Student: Which surface does this minibinder cover? The target is a YdhG-like domain-containing protein from Gammaproteobacteria.

Target sequence: MVQLKTQENDASVLEFLNTVANKTRQKDSLVVTELMAKASLERAKMWGGSIIGFGKHHYKYADGRDANICKIGFSPRANSLVFYLGNFEHRQALLNRLGKHRVSGSNGVGCLYINKLDDIDLPVLEEIFNNAFHHSKH

Starting binder: MKVDPEKATKKQLIELVKILEKKADEQGTFPGAMYADLAKDELKNPNISKKELGEIYLNLIFVVQ

This is the structural model for those sequences.
């Protein structure tokens, strides 16, 4: 049976963040880690080599495959912060108030991309994290 | 249409990952969106190894419904 290769692990989130070369993105990632931890009341955990995730959700498929995947998370990338938030209450209204961002896909569960936190309204982002964790629609 | 990533060529894996990334993104699930994003980012690395491609492939196969 095929197994998911990206798994929750005990690698240090702080050690990973120290490898982020862009200093603004490194600082922003620390802020995001704190805000997601606050919203979720979960400890930050590494998922694979590059995702910082909070909470877990168990997925079971019709053919018997199953895995745990973080409930929300993010990854610092070369040119952006990528957020894995899924669909949640008031998603579009919150995104309209967020500031400069991009979303992938057209189905309401696409990833959110932000270059830096100075481009967005941080209280709105915090509300997004809270709704994605506590009021998901998926 | 599962392929053994150790037996596939690097070119075959790149093509499969591109197809599966689109399917994962389009299916409208959280795992699909997350793993599609990871795959797109990894494909930007011109020096990606066959091992890394195989792992990406297996993650995508897992999450595509």
């Amino acid at each position: 049976m095929v197994q998911l290769k990206t798994q929750e692990n005990d690698a240090s989130v702080l050690e990973f963040l120290n490898t982020v070369a862009n200093k603004t993105r490194q600082k922003d990632s620390l802020v995001v880690t704190e805000l997601m931890a606050k919203a979720s009341l979960e400890r930050a955990k590494m998922w694979g080599g590059s995702i910082i995730g909070f909470g877990k959700h168990h997925y079971k498929y019709a053919d018997g495959r199953d895995a745990n995947i973080c409930k929300i998370g993010f990854s610092p990338r070369a040119n952006s912060l990528v957020f894995y938030l899924g669909n949640f209450e008031h998603r579009q209204a919150l995104l309209n108030r967020l500031g400069k961002h991009r979303v992938s896909g057209s189905n309401g569960v696409g990833c959110l991309y932000i270059n830096k936190l100075d481009d967005i309204d941080l209280p709105v982002l915090e509300e997004i994290f809270n709704n994605a964790f506590h009021h998901s629609k998926h | 249409m599962k392929v053994d990533p150790e037996k596939a060529t690097k070119k075959q894996l790149i093509e499969l990952v591109k197809i599966l990334e689109k399917k994962a993104d389009e299916q409208g699930t959280f795992p699909g969106a997350m793993y599609a994003d990871l795959a797109k980012d990894e494909l930007k690395n011109p020096n990606i190894s066959k091992k890394e491609l195989g792992e990406i492939y297996l993650n995508l196969i897992f999450v595509v419904q």

Tutor: It covers a face made of strands, including the target's Ile51, Ile69, Arg77 and Tyr84, and the N-terminal stretch around Lys5 and Thr6. The binder's second and third helices make most of the contacts. Structures and outcomes here all come from computer prediction, with nothing measured. Each candidate is compared with the parent, the best design so far.

Student: Take Thr29 to His with Glu55 to Arg. The binder's loop threonine grazes the target's Val109, and the glutamate grazes Lys5.

Tutor: Predicted affinity decreases sharply. His29 only skims the target's Tyr61 and Val109, while Arg55 lies against Lys5. Bringing positive charges together may be costly, but either edit could be responsible.

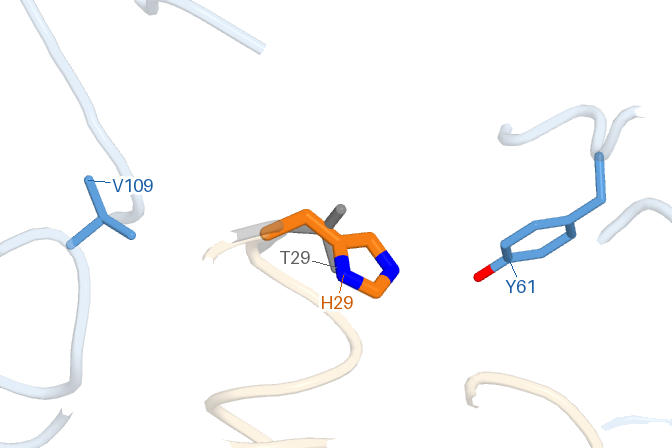
Thr29 to His near the target's Tyr61 and Val109, with the old side chain gray, the new one orange and target residues blue. Throughout, dashed lines are the polar contacts of just the one model drawn; the text follows the consensus of the predictions, so the two can differ.

Student: What about Val63 to Ala, in the third helix? The valine brushes the target's Leu4, Tyr61 and Arg65.

Tutor: This candidate is predicted to bind more weakly. Alanine has no lasting contact with the target, so even that light hydrophobic cover may matter.

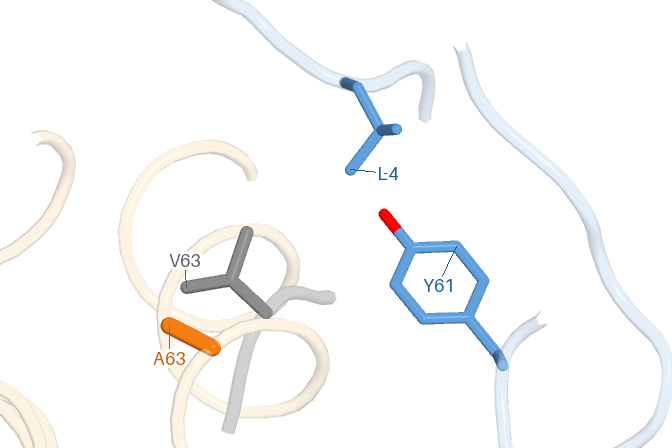
Val63 to Ala beside the target's Leu4 and Tyr61.

Student: Suppose Phe30 to Ala comes with Ala33 to Phe, in the second helix. Phe30 rests on the target's Ile69, Lys71, Tyr84, Leu85 and Gly86, while Ala33 lightly meets Val109, Gly110 and Cys111.

Tutor: Predicted affinity decreases. Ala30 only grazes Gly86, and Phe33 settles against the target's Gly105, Val109 and Gly110. A ring on that neighboring patch apparently cannot replace the original.

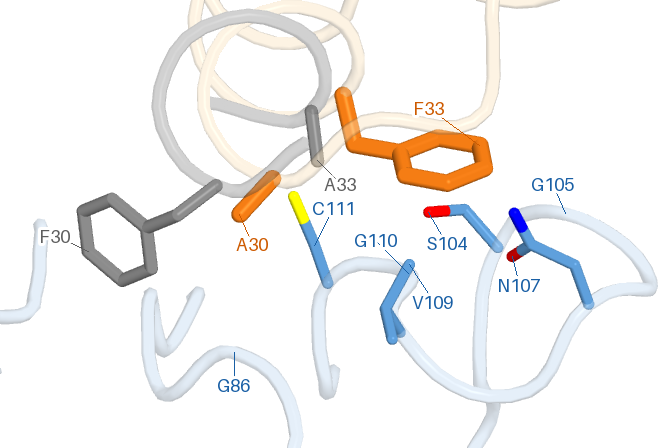
Phe30 to Ala and Ala33 to Phe, with the target's Gly86, Gly105, Val109 and Gly110.

Student: And Leu58 to Trp? The leucine lies against the target's Lys5.

Tutor: Predicted affinity is essentially unchanged. Tryptophan keeps that contact and reaches the target's Val2, but covering more of this possibly flexible end seems to add little.

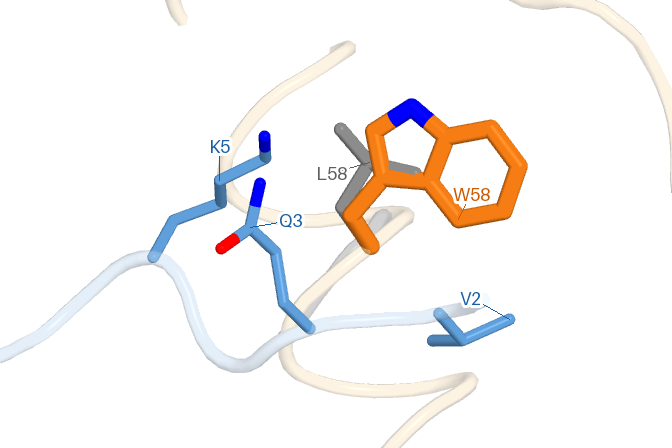
Leu58 to Trp alongside the target's Val2, Gln3 and Lys5.

Student: How about Phe30 to Thr with Val64 to Ala? The ring sits between the target's Ile69 and Tyr84, and the valine just reaches Arg65.

Tutor: The pair is predicted to bind much more weakly. Thr30 retains only Ile69, and Ala64 loses touch with the target. Losing the ring is the likelier cause, though the edits are not separated.

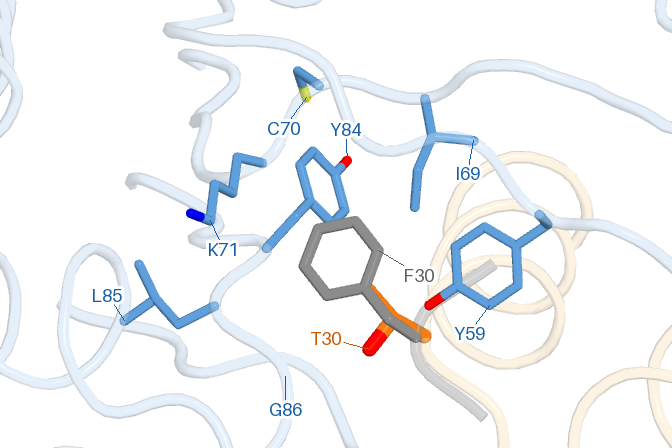
Phe30 to Thr among the target's Ile69, Lys71, Tyr84 and Leu85.

Student: What does Phe30 to Gly do alone, at that same site by the target's Ile69 and Tyr84?

Tutor: Predicted affinity decreases steeply, and the binder can no longer be placed reliably on the target. Glycine removes the side chain and tends to loosen helices, and both effects may contribute.

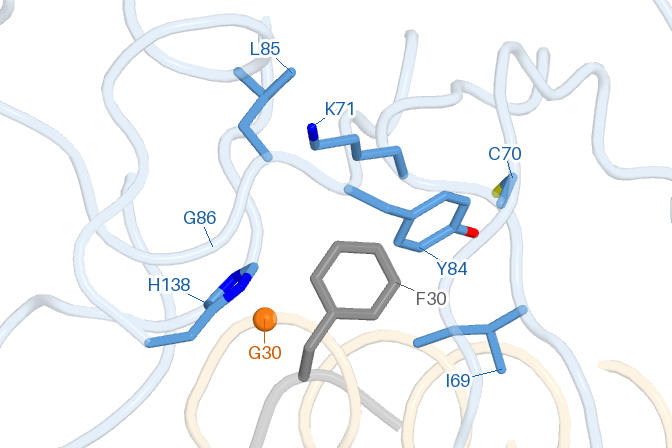
Phe30 to Gly, with the target's Ile69, Lys71, Tyr84 and Leu85.

Student: In the third helix, consider Asn59 to Gln. The asparagine touches the target's Leu4 and Lys5, and hydrogen-bonds to the Lys5 and Thr6 backbone and the Thr6 side chain.

Tutor: It is predicted to bind more tightly and becomes the parent. Gln59 keeps the Lys5 packing and the bonds to Thr6. The binder's Leu38 now meets Thr6, and its Glu42 forms a salt bridge with Lys5. The longer amide may let this target segment sit better against both helices.

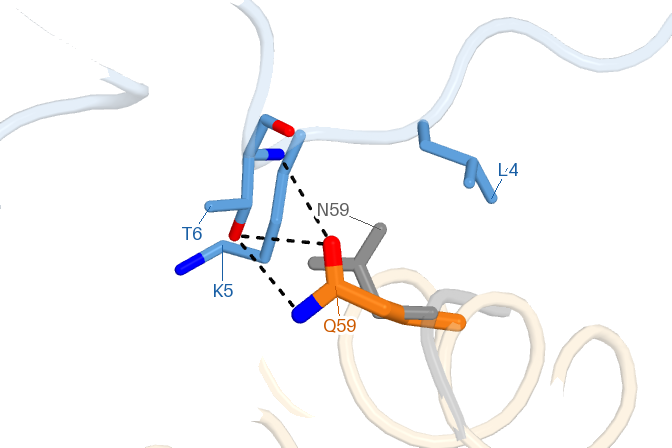
Asn59 to Gln beside the target's Leu4, Lys5 and Thr6.

Student: What of Asp25 to Glu with Thr29 to Asp? Asp25, in the first helix, skims the target's Ser104 and Gly105, while Thr29 has no stable contact in this parent.

Tutor: Predicted affinity increases, and both edits are carried forward. Glu25 lies against those residues, hydrogen-bonds to the Gly105 backbone and uses its own backbone to bond with the target's Asn107. Asp29 stays clear of the target. Extra reach could help, but contacts also shift elsewhere, and neither edit can take sole credit.

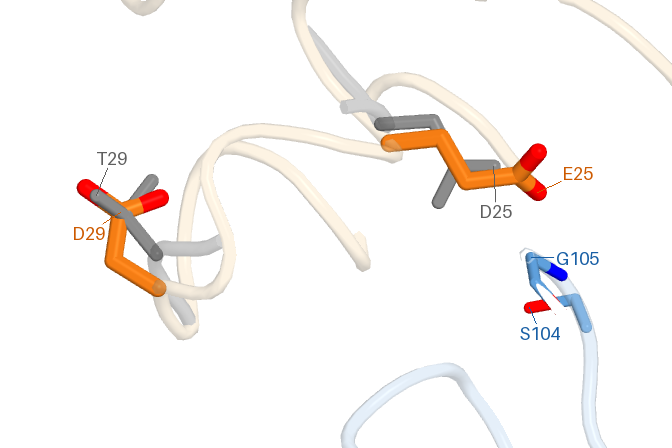
Asp25 to Glu and Thr29 to Asp, with the target's Ser104 and Gly105.

Student: Then Leu38 to Glu, in the second helix? The leucine rests on the target's Ile51.

Tutor: This one is predicted to bind more tightly, making it the new parent. Glu38 still touches Ile51, and adds a salt bridge to the target's Lys5 and a hydrogen bond to Thr6. Glutamate probably suits this border because its carbon stem can pack while its charged tip finds polar partners.

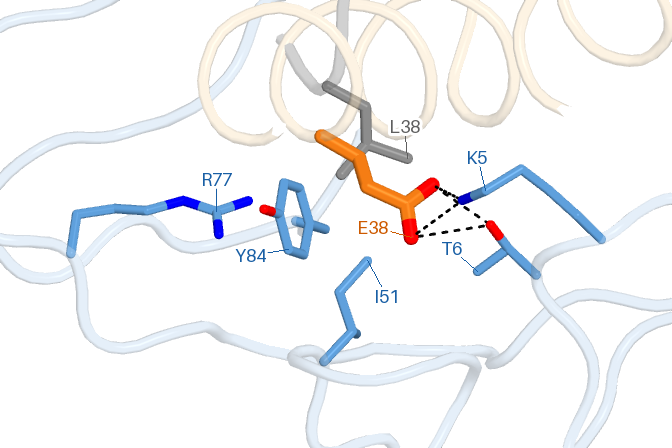
Leu38 to Glu near the target's Lys5, Thr6 and Ile51.

Student: How do Phe30 to Tyr and Asp41 to Ser fare? Phe30 occupies its usual site, now also touching the target's His138, and Asp41 forms a salt bridge with Arg77.

Tutor: Predicted affinity stays about level, so the parent stands. Tyr30 preserves the packing and hydrogen-bonds to the target's backbone at Cys70, Lys71 and Tyr84. Ser41 trades the salt bridge for a hydrogen bond to Arg77. Both edits may be neutral, or a gain may cancel a loss.

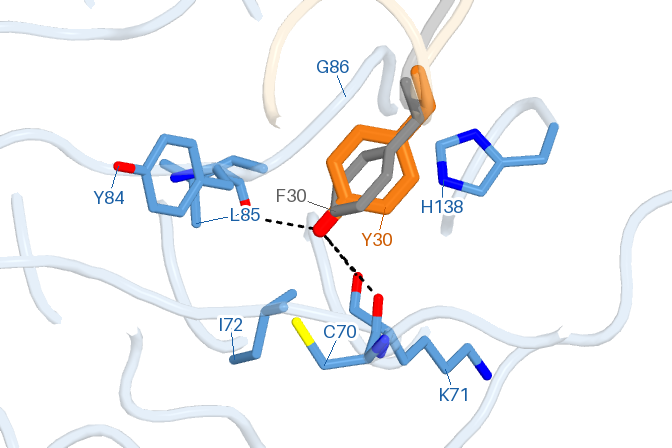
Phe30 to Tyr, with the target's Cys70, Lys71 and Tyr84.

Student: And Phe30 to Ile, which puts a branched hydrophobe where the ring spans the target's Ile69, Tyr84, Gly86 and His138?

Tutor: That is predicted to bind far more weakly. Isoleucine still meets Ile69, Lys71, Tyr84 and Leu85 but misses Gly86 and His138, and the binder's Glu38 loses its salt bridge and packing. The site seems to favor a flat ring over hydrophobicity alone.

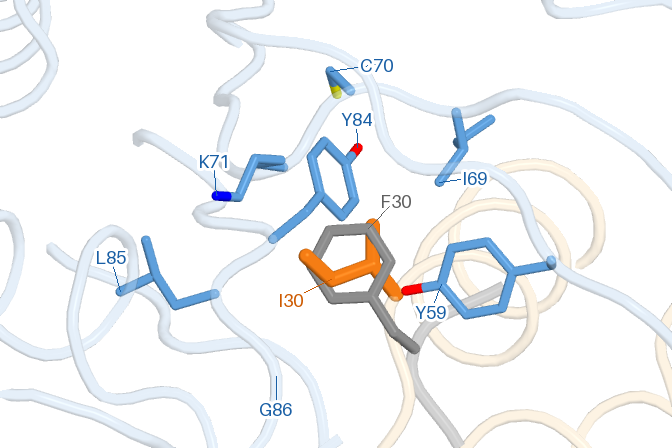
Phe30 to Ile among the target's Ile69, Tyr84, Leu85 and Gly86.

Student: Consider Tyr35 to Arg with Gln59 to Asp. Tyr35 lies on the target's Leu4 and Thr6, while Gln59 touches Leu4 and hydrogen-bonds to Lys5 and Thr6.

Tutor: There is little change in predicted affinity. Arg35 hydrogen-bonds to Thr6, and Asp59 keeps the backbone bonds but loses the one to the Thr6 side chain. The binder's Glu38 also loses its salt bridge, while small contacts gained elsewhere may compensate.

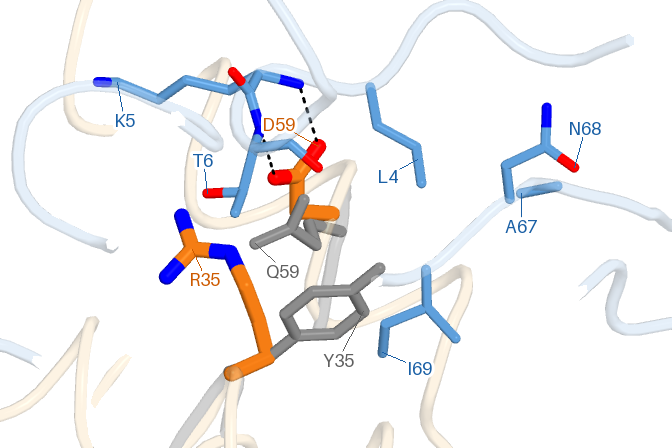
Gln59 to Asp and Tyr35 to Arg, with the target's Leu4, Lys5 and Thr6.

Student: What happens with Glu25 to Ile and Pro31 to Met? Glu25 now rests on the target's Ser104, and Pro31, early in the second helix, on its Tyr59 and Ile69.

Tutor: The candidate is predicted to bind about as tightly as the parent. Ile25 keeps Ser104 and makes a backbone hydrogen bond with the target's Asn107, while Met31 extends the proline's contacts to Ala67. Added hydrophobic bulk here seems to offer no net benefit.

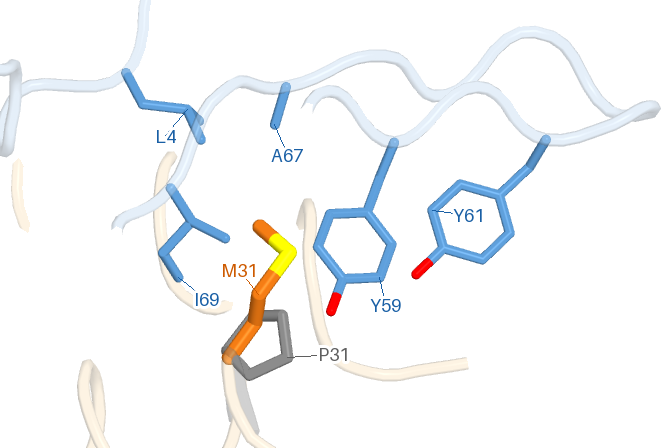
Pro31 to Met near the target's Tyr59, Ala67 and Ile69.

Student: How about Glu25 to His with Glu55 to Leu? These glutamates lie against the target's Ser104 and Lys5, respectively.

Tutor: Predicted affinity holds steady. His25 hydrogen-bonds to the target's Tyr113 instead, and Leu55 stays against Lys5. Neither negative charge appears essential.

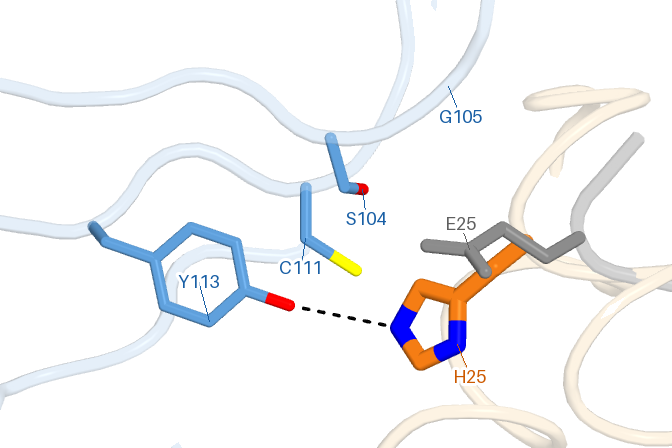
Glu25 to His, with the target's Ser104 and Tyr113.

Student: What does Gln59 to Asn do in this parent? The glutamine touches the target's Leu4 and Lys5 and bonds to Lys5 and Thr6.

Tutor: A large decrease in affinity is predicted. Asparagine keeps bonds to the Lys5 backbone and Thr6 side chain but loses Leu4 and the Thr6 backbone, and the binder's Glu38 leaves the target's Ile51. Length alone cannot explain it, since the equally short aspartate is tolerated alongside Arg35. The precise bonding geometry may matter.

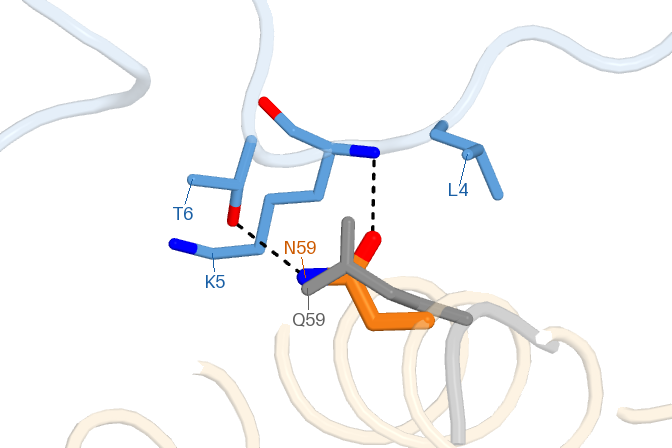
Gln59 to Asn beside the target's Leu4, Lys5 and Thr6.

Student: Take Phe30 to Ala with Asp37 to Ser. The ring sits by the target's Ile69 and Tyr84, while Asp37 touches Val82, forms a salt bridge with Arg77 and hydrogen-bonds to Tyr84.

Tutor: Together they are predicted to bind more weakly. Ala30 makes only glancing contacts, and Ser37 gives up Arg77 and Tyr84 for the target's Cys111 and Tyr113. Either loss could matter. The contacts do not explain why both candidates with Ala30 suffer less than the one with Ile30.

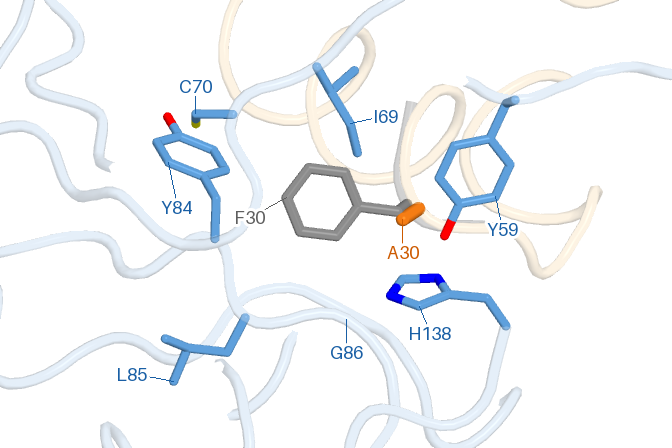
Phe30 to Ala, with the target's Ile69, Tyr84 and Gly86.

Student: And Glu26 to Asp with Pro31 to Glu? Glu26, in the first helix, grazes the target's Ser106 and Asn107, and Pro31 rests on its Tyr59 and Ile69.

Tutor: Predicted affinity increases, and both edits are kept. Asp26 hydrogen-bonds to the backbone and side chain of Ser106. Glu31 leaves Ile69, but stays on the target's Tyr59 and hydrogen-bonds to its Tyr61. Carboxylates accept bonds well from hydroxyl groups, so either edit, or both, could account for the gain.

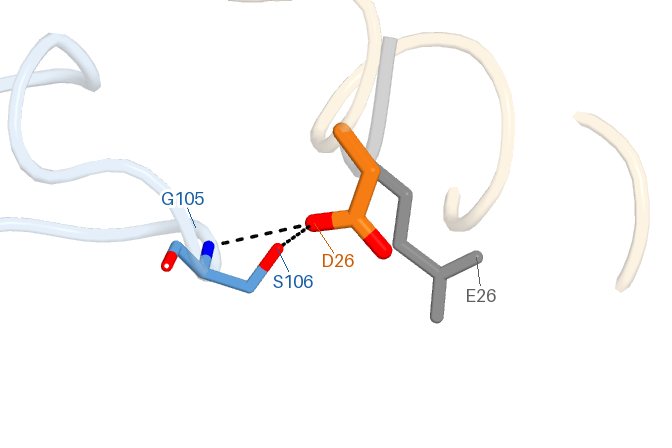
Glu26 to Asp beside the target's Gly105 and Ser106.

Student: Which design is best overall?

Tutor: That last candidate, which carries Glu25, Asp26, Asp29, Glu31, Glu38 and Gln59. It has a confidently modelled interface and is predicted to bind much more tightly than the start.

Final binder: MKVDPEKATKKQLIELVKILEKKAEDQGDFEGAMYADEAKDELKNPNISKKELGEIYLQLIFVVQ

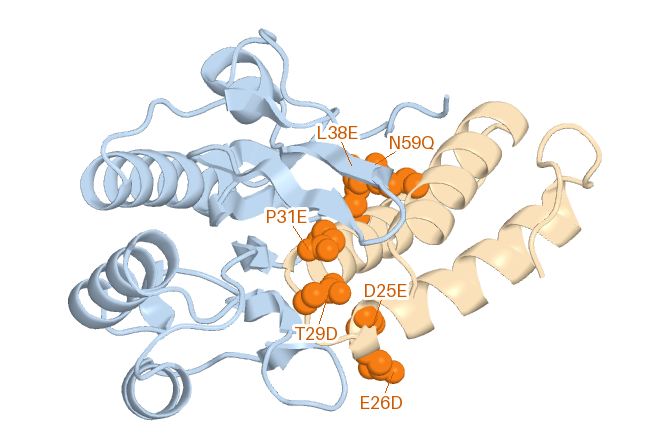
The final complex, with the target pale blue, the binder pale orange and side chains that differ from the start as orange spheres.

Student: So what does this target want from a binder?

Tutor: The predictions favor an aromatic ring at binder position 30, phenylalanine or possibly tyrosine, against the target's Ile69, Tyr84 and Leu85. The binder's Met34 and Phe62 supply further hydrophobic packing, though no edit tests them.

Around that core, the predictions favor well-placed polar groups. The binder's Glu38 and Gln59 hold the target's Lys5 and Thr6, and its Asp37 and Asp41 pair with Arg77, although serine at 41 is tolerated alongside Tyr30. Asp26 and Glu31, favored as a pair, bond with the target's Ser106 and Tyr61. Binder positions 25 and 58 look permissive.

The predictions argue against small or branched residues at binder position 30, asparagine at 59, alanine at 63, and the combination of His29 with Arg55.